# Editing a nanobody against a ubiquitin-conjugating enzyme

The target is a ubiquitin-conjugating enzyme from Bythopirellula polymerisocia.

Target sequence: MSTLEHDLRNLSCAGFSLWVDERRRFVIVEHVQLPLGYDRHWIPVLIELPRSYPMVPPGVGGNRVYIPKGMRFLGSLLQDVHPACTPNFITPGWRDWAWLCYEKIDWNPLRDDLITFIELIRANLTNPTTF

Starting nanobody, numbered sequentially along the chain: DVQLVESGGGLVQPGGSLRLSCAASGRTFSNYAMGWFRQAPGKEREFVVAINGGGSTMDAVSLEGRFTISRDNAKNTVYLQINSLRPEDTAVYYCASGRPGLPGVIYISGEDLYWGQGTLVTVSS

The two are predicted to dock like this:
């Protein structure tokens, strides 16, 4: 079972730049590589962490994952992205964020961590629903 | 043995502009995230803007894009450009860098950031 501190170390060792707000419990992971088909190669991903992380995965229980607004896949806007919900003051100043909504995560707290979670996000973005 | 020294503060009129500098010595910060925070009288220190080692930036939304960070890795220096200054921007401005042991991580509201001594900006008519 990984702790948040182990996850941050692992992400940093993997070459990601990280922005952490311990009080508000979120992490921004820079330069997440997108699958082919998008209008850009890399994005930041903002991850709100549940209090019981890693027993509960990010993206559930009112905790959200955000990506930049206005991303296009093969020229079309994504459907499962909700721009009306933005995080705290720091996040709106960063970029125009949009909540990435996706269905159940098959989460195992004994094996999964933030690195595997980033891979789940990338997999979710591989075949998005578009307009 | 690491020192961050802010400079460029002073008295400016509302609507003016100011550029602050943060010179780092004792180590090279080219791969480290750097940031600016400020503390107004009677308030907690708050995040203003940050830049990571790759050049990506993050700023506080309440500041409406009036604050721009840049870095010059050859000079080991980070800059803060402040435009359209308002009286509420009066504060001591602090330069900060990431914690030892986790390069590339900025704790936005954490107490473990390495801090400079600060430079005072006063906006008054």
């Amino acid at each position: 079972m990984s702790t948040l501190e182990h996850d941050l170390r692992n992400l940093s060792c993997a070459g990601f730049s990280l922005w952490v707000d311990e009080r508000r419990r979120f992490v921004i992971v820079e330069h997440v590589q997108l699958p082919l088909g998008y209008d850009r190669h890399w994005i930041p991903v903002l991850i709100e962490l549940p209090r019981s992380y890693p027993m509960v995965p990010p993206g559930v229980g009112g905790n959200r994952v955000y990506i930049p607004k206005g991303m296009r896949f093969l020229g079309s806007l994504l459907q499962d992205v909700h721009p009306a919900c933005t995080p705290n003051f720091i996040t709106p100043g960063w970029r125009d964020w949009a909540w990435l909504c996706y269905e159940k995560i098959d989460w195992n707290p004994l094996r999964d961590d933030l690195i595997t979670f980033i891979e789940l996000i990338r997999a979710n973005l591989t075949n998005p629903t578009t307009f | 043995d690491v020192q961050l020294v802010e400079s460029g503060g002073g008295l400016v009129q509302p609507g003016g502009s100011l550029r602050l500098s943060c010179a780092a010595s004792g180590r090279t910060f080219s791969n480290y995230a750097m940031g600016w925070f400020r503390q107004a009288p009677g308030k907690e220190r708050e995040f203003v803007v940050a830049i990571n080692g790759g050049g990506s930036t993050m700023d506080a939304v309440s500041l409406e894009g009036r604050f721009t960070i840049s870095r010059d890795n050859a000079k080991n220096t980070v800059y803060l450009q402040i435009n359209s200054l308002r009286p509420e921007d009066t504060a001591v401005y602090y330069c900060a860098s990431g914690r030892p042991g986790l390069p590339g991580v900025i704790y936005i509201s954490g107490e473990d950031l390495y801090w400079g001594q600060g430079t005072l900006v006063t906006v008054s008519s």

All structures and binding effects described here are computed, not measured.

## CDR2 and the CDR3 strand

If the binder edits Met58Phe+Ile106Val+Tyr107Glu were made, binding would probably be weaker than for the starting nanobody, our initial baseline. In that baseline, Met58 rests against target Trp19, Ile28 and Ile90, Ile106 pairs its backbone with target Leu18 and Val20, and Tyr107 meets target Leu8, Val20 and Glu22. The variant cannot be placed reliably, so repulsion between the new glutamate and target Glu22 is only a guess. The edits are dropped.

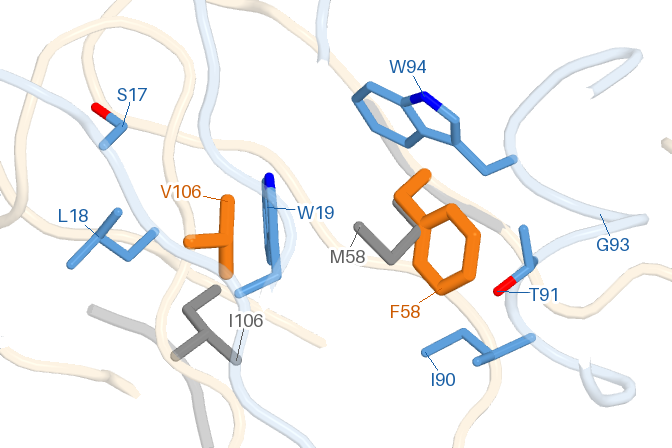
Met58Phe and Ile106Val laid onto the earlier pose near target Leu18, Trp19 and Ile90, with old side chains gray, new ones orange and target residues blue. In every panel, a dashed line is a polar contact in that particular model; the text goes by what most predictions agree on, which may be fewer bonds.

The binder bearing Asp59Asn is predicted to stick about as well as the baseline. Its aspartate only grazes target Ile90 and Gly93, and asparagine likewise brushes target Pro92 and Gly93. With so little contact, the charge seems to matter little in this pose, and the baseline stays.

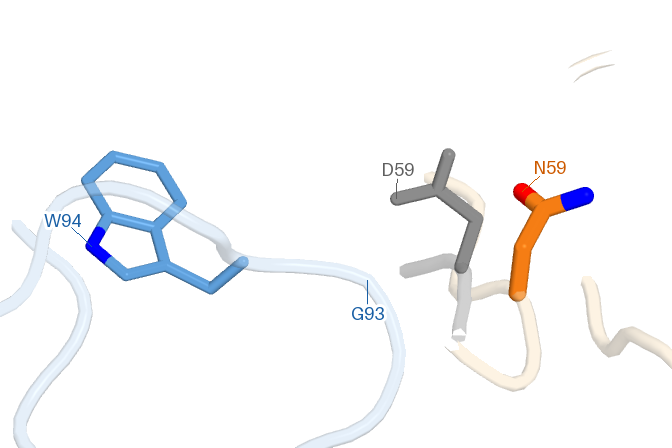
Asp59Asn beside target Gly93 and Trp94.

After Asp59Ser+Gly104Lys, computed binding remains comparable. Binder Ser59 hardly reaches target Trp94. The lysine keeps glycine's backbone hydrogen bond to target Leu18 and adds contact with target Ser17. There appears to be room for a side chain here, but the pair brings no clear gain and is not kept.

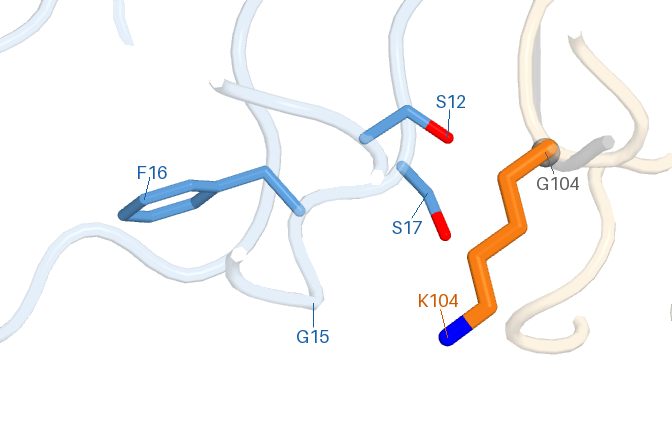
Gly104Lys near target Ser12, Phe16 and Ser17.

## Around target Trp19 and Val20

With Ser56Glu+Ile108Leu, the binder is expected to hold on more tightly than the baseline does. Where serine made only glancing contact, binder Glu56 lies against target Trp19 and Glu30 and hydrogen-bonds to target His31, despite the like charge on Glu30. Binder Leu108 keeps the backbone bond to target Val20 and trades contact with target Ile90 for Trp19.

Elsewhere, binder Arg99 gains a salt bridge to target Glu5, while CDR3 loses its backbone bonds to target Leu18. This design cannot divide the credit, and both edits enter the new baseline.

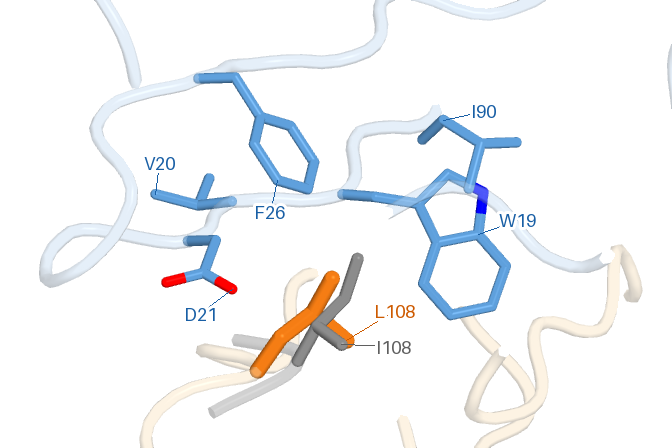
Ile108Leu among target Trp19, Val20, Asp21, Phe26 and Ile90.

Per the model, Ile51Thr+Val105Met+Tyr107Trp probably impairs recognition of the target. In the baseline, Ile51 skims target Trp19, Val105 sits on target Leu18 and Val20, and Tyr107 covers target Leu8, Val20 and Glu22. Larger side chains might crowd that patch, but there is no trustworthy pose to confirm it. The baseline is unchanged.

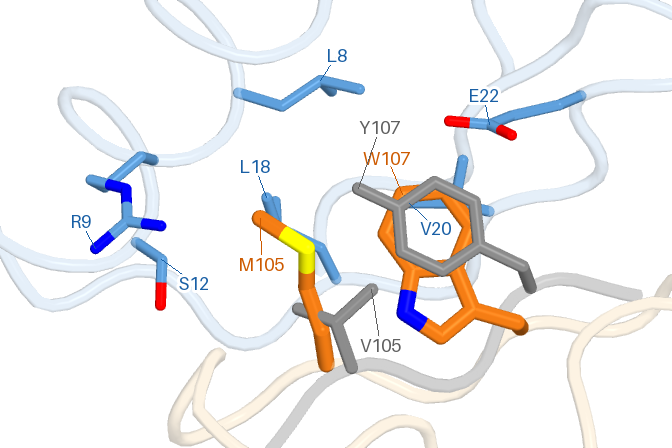
Val105Met and Tyr107Trp near target Leu8, Leu18, Val20 and Glu22.

## Along CDR3

The modelled interaction between the target and the Leu113Asp variant benefits greatly. Neither side chain makes lasting contact with the target, so direct contacts do not explain the gain. Other binder residues do change partners: Arg99 forms a salt bridge with target Glu22, Ser109 and Glu56 gain hydrogen bonds to target Asp21 and Ser17 respectively, and Tyr107 leaves target Leu8. Aspartate may act indirectly, by changing how CDR3 sits. It joins the baseline.

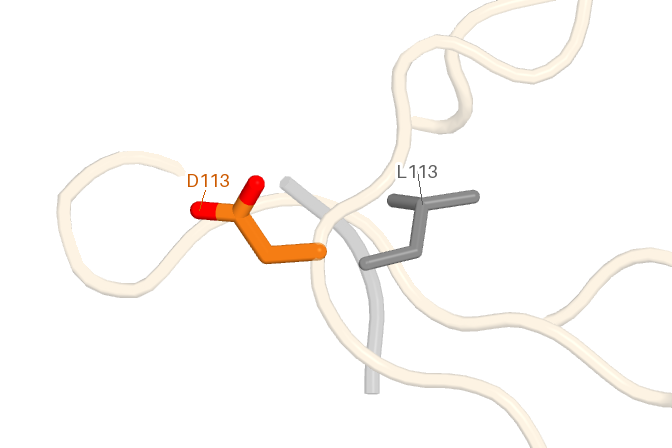
Leu113Asp, with no target residue close enough to draw.

If Leu108Ile were made, restoring the original residue, binding would probably be severely compromised. Isoleucine keeps the backbone bond to target Val20 and the contacts with target Asp21 and Phe26, but leans on Val20 in place of Trp19. The salt bridge from binder Arg99 to target Glu22 also goes, as does a hydrogen bond from binder Ser109 to target Arg24.

The two side chains are isomers, so shape is the likely cause: leucine branches farther from the backbone and seems to fit this spot better. Leucine stays.

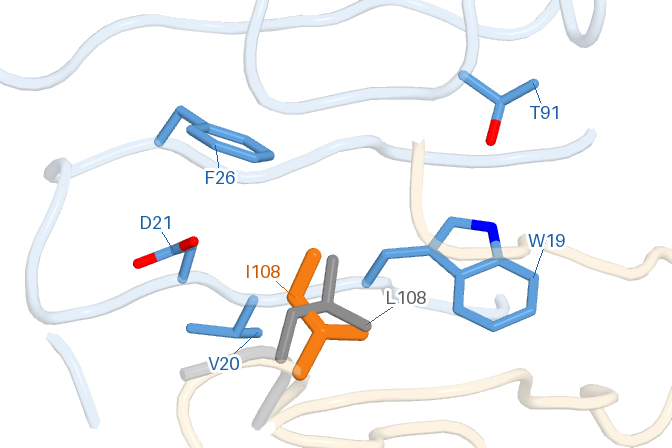
Leu108Ile among target Trp19, Val20, Asp21 and Phe26.

The binder bearing Asp59Ser+Leu102Ser+Val105Phe is predicted to stick far less well than the baseline. Before the edits, binder Asp59 is scarcely engaged, Leu102 lies on the target helix at Leu8 and Arg9, and Val105 rests on target Leu18 and Val20. No dependable pose emerges afterward. Lost helix packing and an oversized phenylalanine are both plausible causes, and none of the edits is kept.

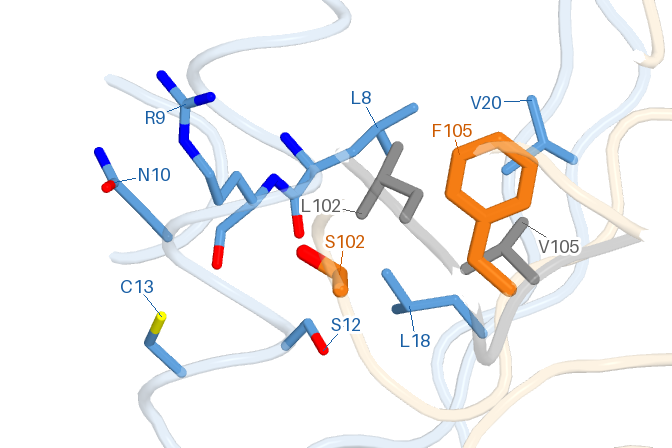
Val105Phe and Leu102Ser laid onto the earlier pose near target Leu8, Arg9, Leu18 and Val20.

After Gly98Gln+Ile106Val+Asp112Trp, computed binding improves. Binder Ile106 had a backbone bond to target Val20, whereas valine pairs with both target Leu18 and Val20 and touches Trp19 between them. A compact residue that favors extended backbones may suit this strand pairing. Binder positions 98 and 112 have no persistent target contact before or after, though either could influence the loop, so valine cannot claim the gain alone.

Binder Pro103 also gains a backbone hydrogen bond to target Ser12, and Met58 picks up target Ile28. Binder Glu56 settles against target His31 while leaving Ser17 and Trp19, and binder Arg99 loses its bridge to target Glu22. All three edits carry forward.

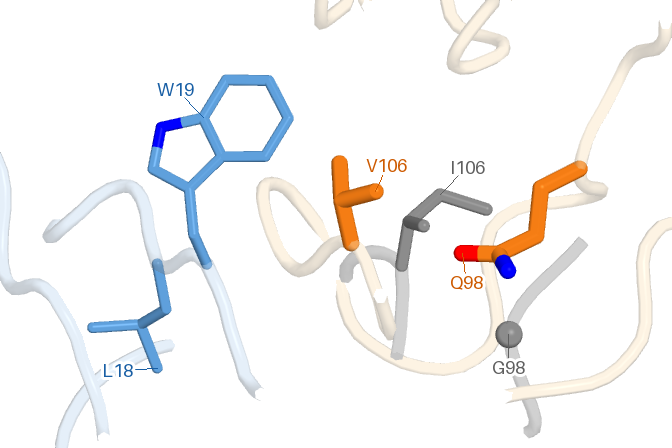
Ile106Val and Gly98Gln with target Leu18 and Trp19.

With Ile51Val+Leu108Asp, the binder is expected to hold on far more loosely than the baseline does. Binder Ile51 only brushes target Trp19, while Leu108 nestles among target Trp19, Val20, Asp21 and Phe26. The variant's placement is uncertain, but the likelier culprit is the aspartate, which would put a negative charge in a largely nonpolar site beside target Asp21. Both edits are discarded.

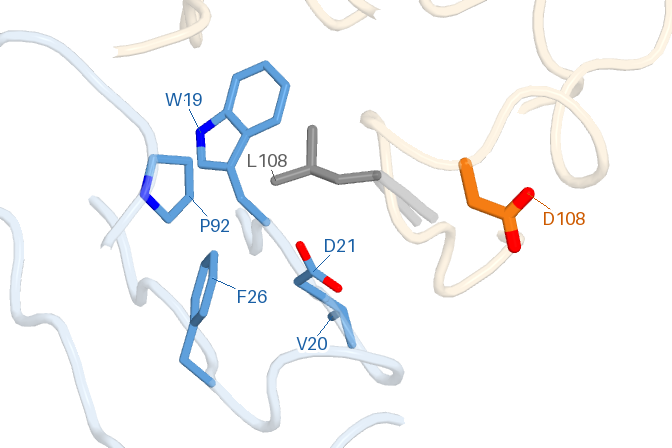
Leu108Asp laid onto the earlier pose among target Trp19, Val20, Asp21 and Phe26.

## The target helix

Per the model, Leu102Asn probably impairs recognition. The binder's leucine spans target Leu8 and Arg9, while asparagine retains only Arg9. The two side chains are similar in size, which suggests that nonpolar contact with the helix is what counts. The baseline keeps leucine.

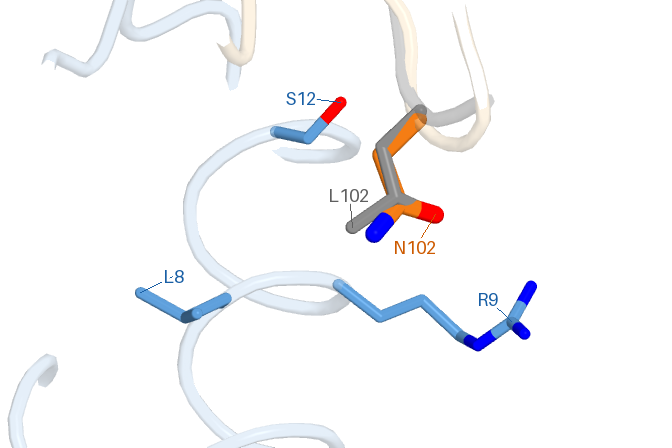
Leu102Asn beside target Leu8, Arg9 and Ser12.

The modelled interaction with the Ile51Tyr+Asp59Ser+Leu102Tyr variant suffers badly. Binder Tyr102 keeps the helix contacts and adds a hydrogen bond to target Glu5, and position 51 still only skims target Trp19. In the current baseline, however, binder Asp59 hydrogen-bonds to target Gly93 and Trp94. Serine loses those bonds, and binder Met58 loses target Pro92.

This may be why Asp59Ser was tolerated earlier, when the position was hardly engaged, although either tyrosine could also carry a cost. The design is set aside.

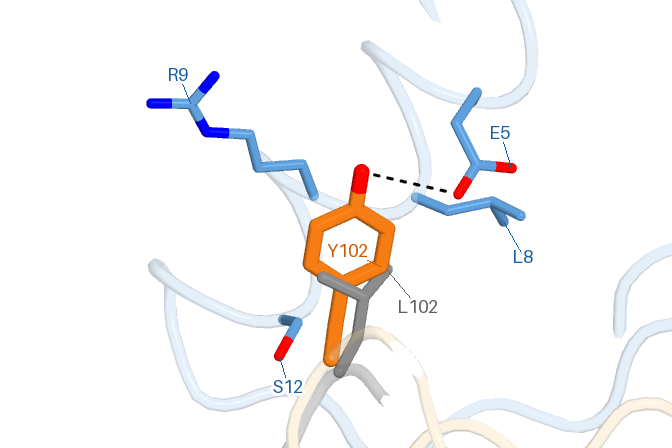
Leu102Tyr beside target Glu5, Leu8, Arg9 and Ser12.

## Around target Asp21

If Asn52Lys+Tyr107Lys+Leu108Thr were made, binding would probably be compromised. Binder Lys52 stays on target Trp19 and adds hydrogen bonds to target Ser17 and Leu18. Binder Lys107 gives up tyrosine's contact with target Val20 for salt bridges to target Glu5 and Glu22. Binder Thr108 hydrogen-bonds to target Val20 and Asp21 but no longer reaches Phe26. The new polar bonds may not repay the lost packing and the cost of shedding water, and the baseline stands.

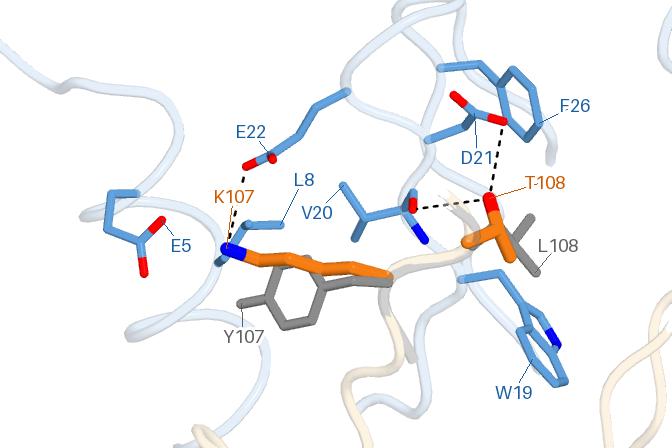
Leu108Thr and Tyr107Lys near target Glu5, Trp19, Asp21, Glu22 and Phe26.

The binder bearing Leu108Phe+Ser109Lys is predicted to stick less well than the baseline. Phenylalanine touches the same target residues as leucine, while lysine loses serine's hydrogen bond to target Asp21 and hardly contacts it, despite their opposite charges. The lost bond may explain the decline, or the ring may fit less comfortably. Neither edit is kept.

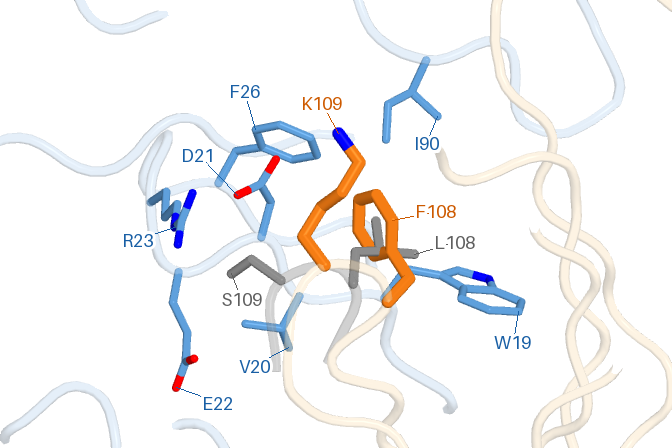
Leu108Phe and Ser109Lys near target Trp19, Asp21, Arg23 and Phe26.

## CDR2 and the flanks of the CDR3 strand

After Glu56Ala, computed binding deteriorates. Alanine touches target Trp19 and Glu30 and removes the close pairing of negative charges, but gives up both packing and a hydrogen bond with target His31. Reaching that histidine seems worth more than relieving the repulsion, and glutamate stays.

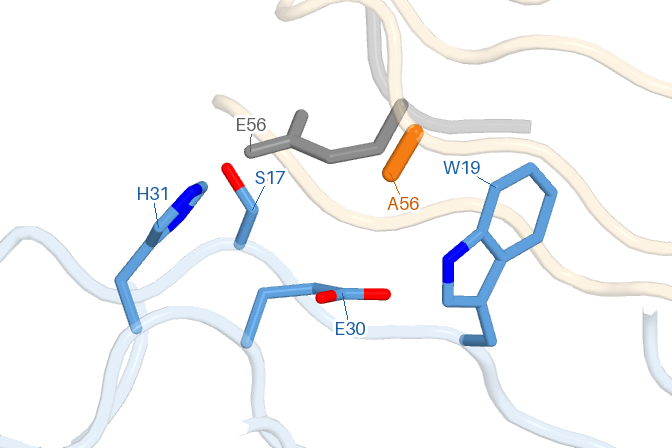
Glu56Ala near target Ser17, Trp19, Glu30 and His31.

With Ala50Leu+Glu56Asn+Asp59Phe, the binder is expected to hold on much more loosely than the baseline does. Binder position 50 still meets target Trp19, but Asn56 loses target His31, and Phe59 replaces the bonds to target Gly93 and Trp94 with faint contact at Thr91 and Pro92. Binder Met58 also leaves target Ile28 and Pro92. The losses span CDR2, so no single edit can be blamed, and all are dropped.

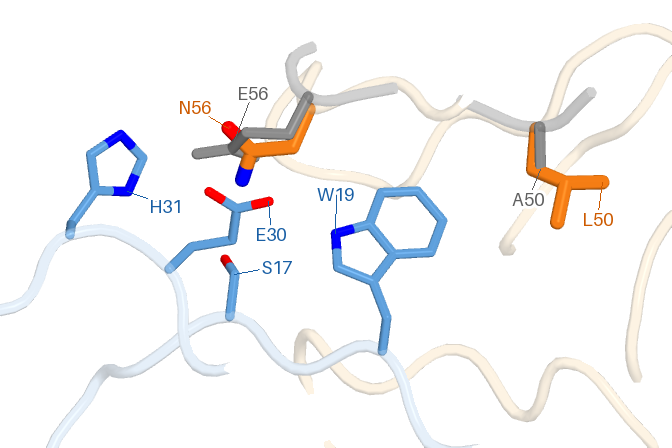
Glu56Asn and Ala50Leu near target Ser17, Trp19, Glu30 and His31.

Per the model, Pro103Val+Ser109Met probably impairs recognition severely. In the baseline, the Pro103 backbone hydrogen-bonds to target Ser12, and Ser109 bonds to target Asp21. Removing proline may loosen the loop, and methionine has no hydroxyl to offer, but without a reliable pose both ideas remain conjecture. The baseline is retained.

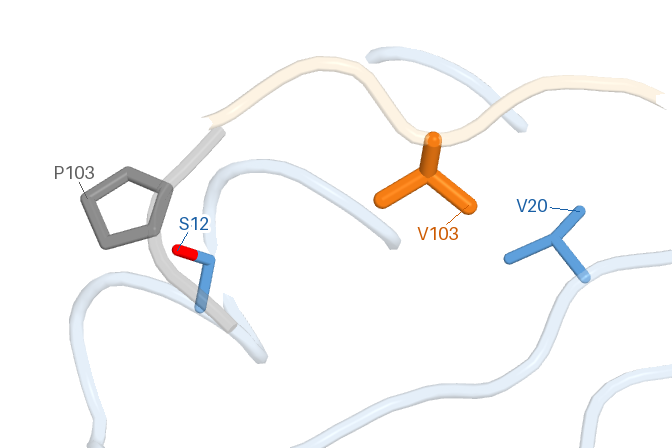
Pro103Val laid onto the earlier pose with target Ser12 and Val20.

The modelled interaction with the Met58Trp+Gly104Tyr+Ser109Tyr variant suffers. Binder Trp58 keeps target Trp19 and Ile28 while swapping Pro92 for Trp97. Binder Tyr104 adds contact with target Ser17, and Tyr109 lies against target Asp21 and Arg23 without serine's hydrogen bond. The pose shifts, perhaps to accommodate the rings, taking binder Leu102 off target Leu8 and binder Leu108 off target Trp19. These edits are not adopted.

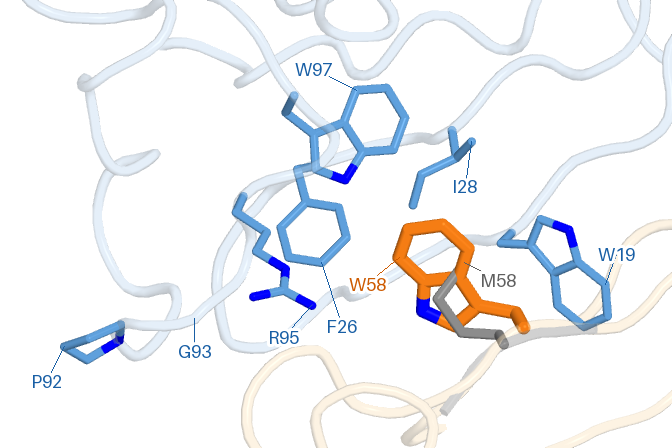
Met58Trp among target Trp19, Phe26, Ile28, Pro92 and Trp97.

## What the target asks of a binder

The best design carries Ser56Glu+Gly98Gln+Ile106Val+Ile108Leu+Asp112Trp+Leu113Asp. It is predicted to bind far better than the starting nanobody, through a confidently modelled interface.

Final sequence: DVQLVESGGGLVQPGGSLRLSCAASGRTFSNYAMGWFRQAPGKEREFVVAINGGGETMDAVSLEGRFTISRDNAKNTVYLQINSLRPEDTAVYYCASQRPGLPGVVYLSGEWDYWGQGTLVTVSS

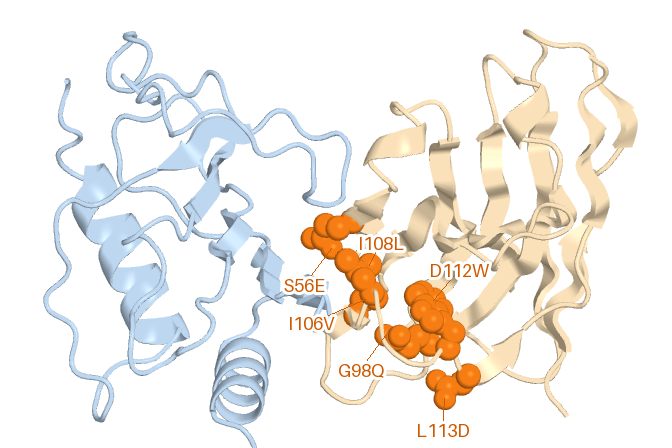
The final complex, with the target pale blue, the binder pale orange and side chains that differ from the start as orange spheres.

The predictions favor a CDR3 that pairs its backbone, at positions 104, 106 and 108, with target Leu18 and Val20. The clearest side-chain preference at the interface is leucine at binder 108, against target Trp19 and Phe26, where even isoleucine fares much worse. Leucine at binder 102 also outperforms asparagine on the target helix. Valine at 106 and a small hydrogen-bonding serine at 109 look suitable, though they were changed only alongside other edits. Away from the contact surface, aspartate at binder 113 is strongly preferred to leucine.

In CDR2, the predictions favor Glu56 reaching target His31. With less direct evidence, they also support Met58 against target Trp19 and Ile28, and Asp59 bonded to target Gly93 and Trp94.

They disfavor trading nonpolar contacts at binder 102, 107 and 108 for small polar or charged side chains, and adding bulk at 105 or 109, although most of those warnings come from combined edits. Extra hydrogen bonds and salt bridges do not guarantee better predicted binding, so the strand pairing and the snug packing around it are the features to preserve.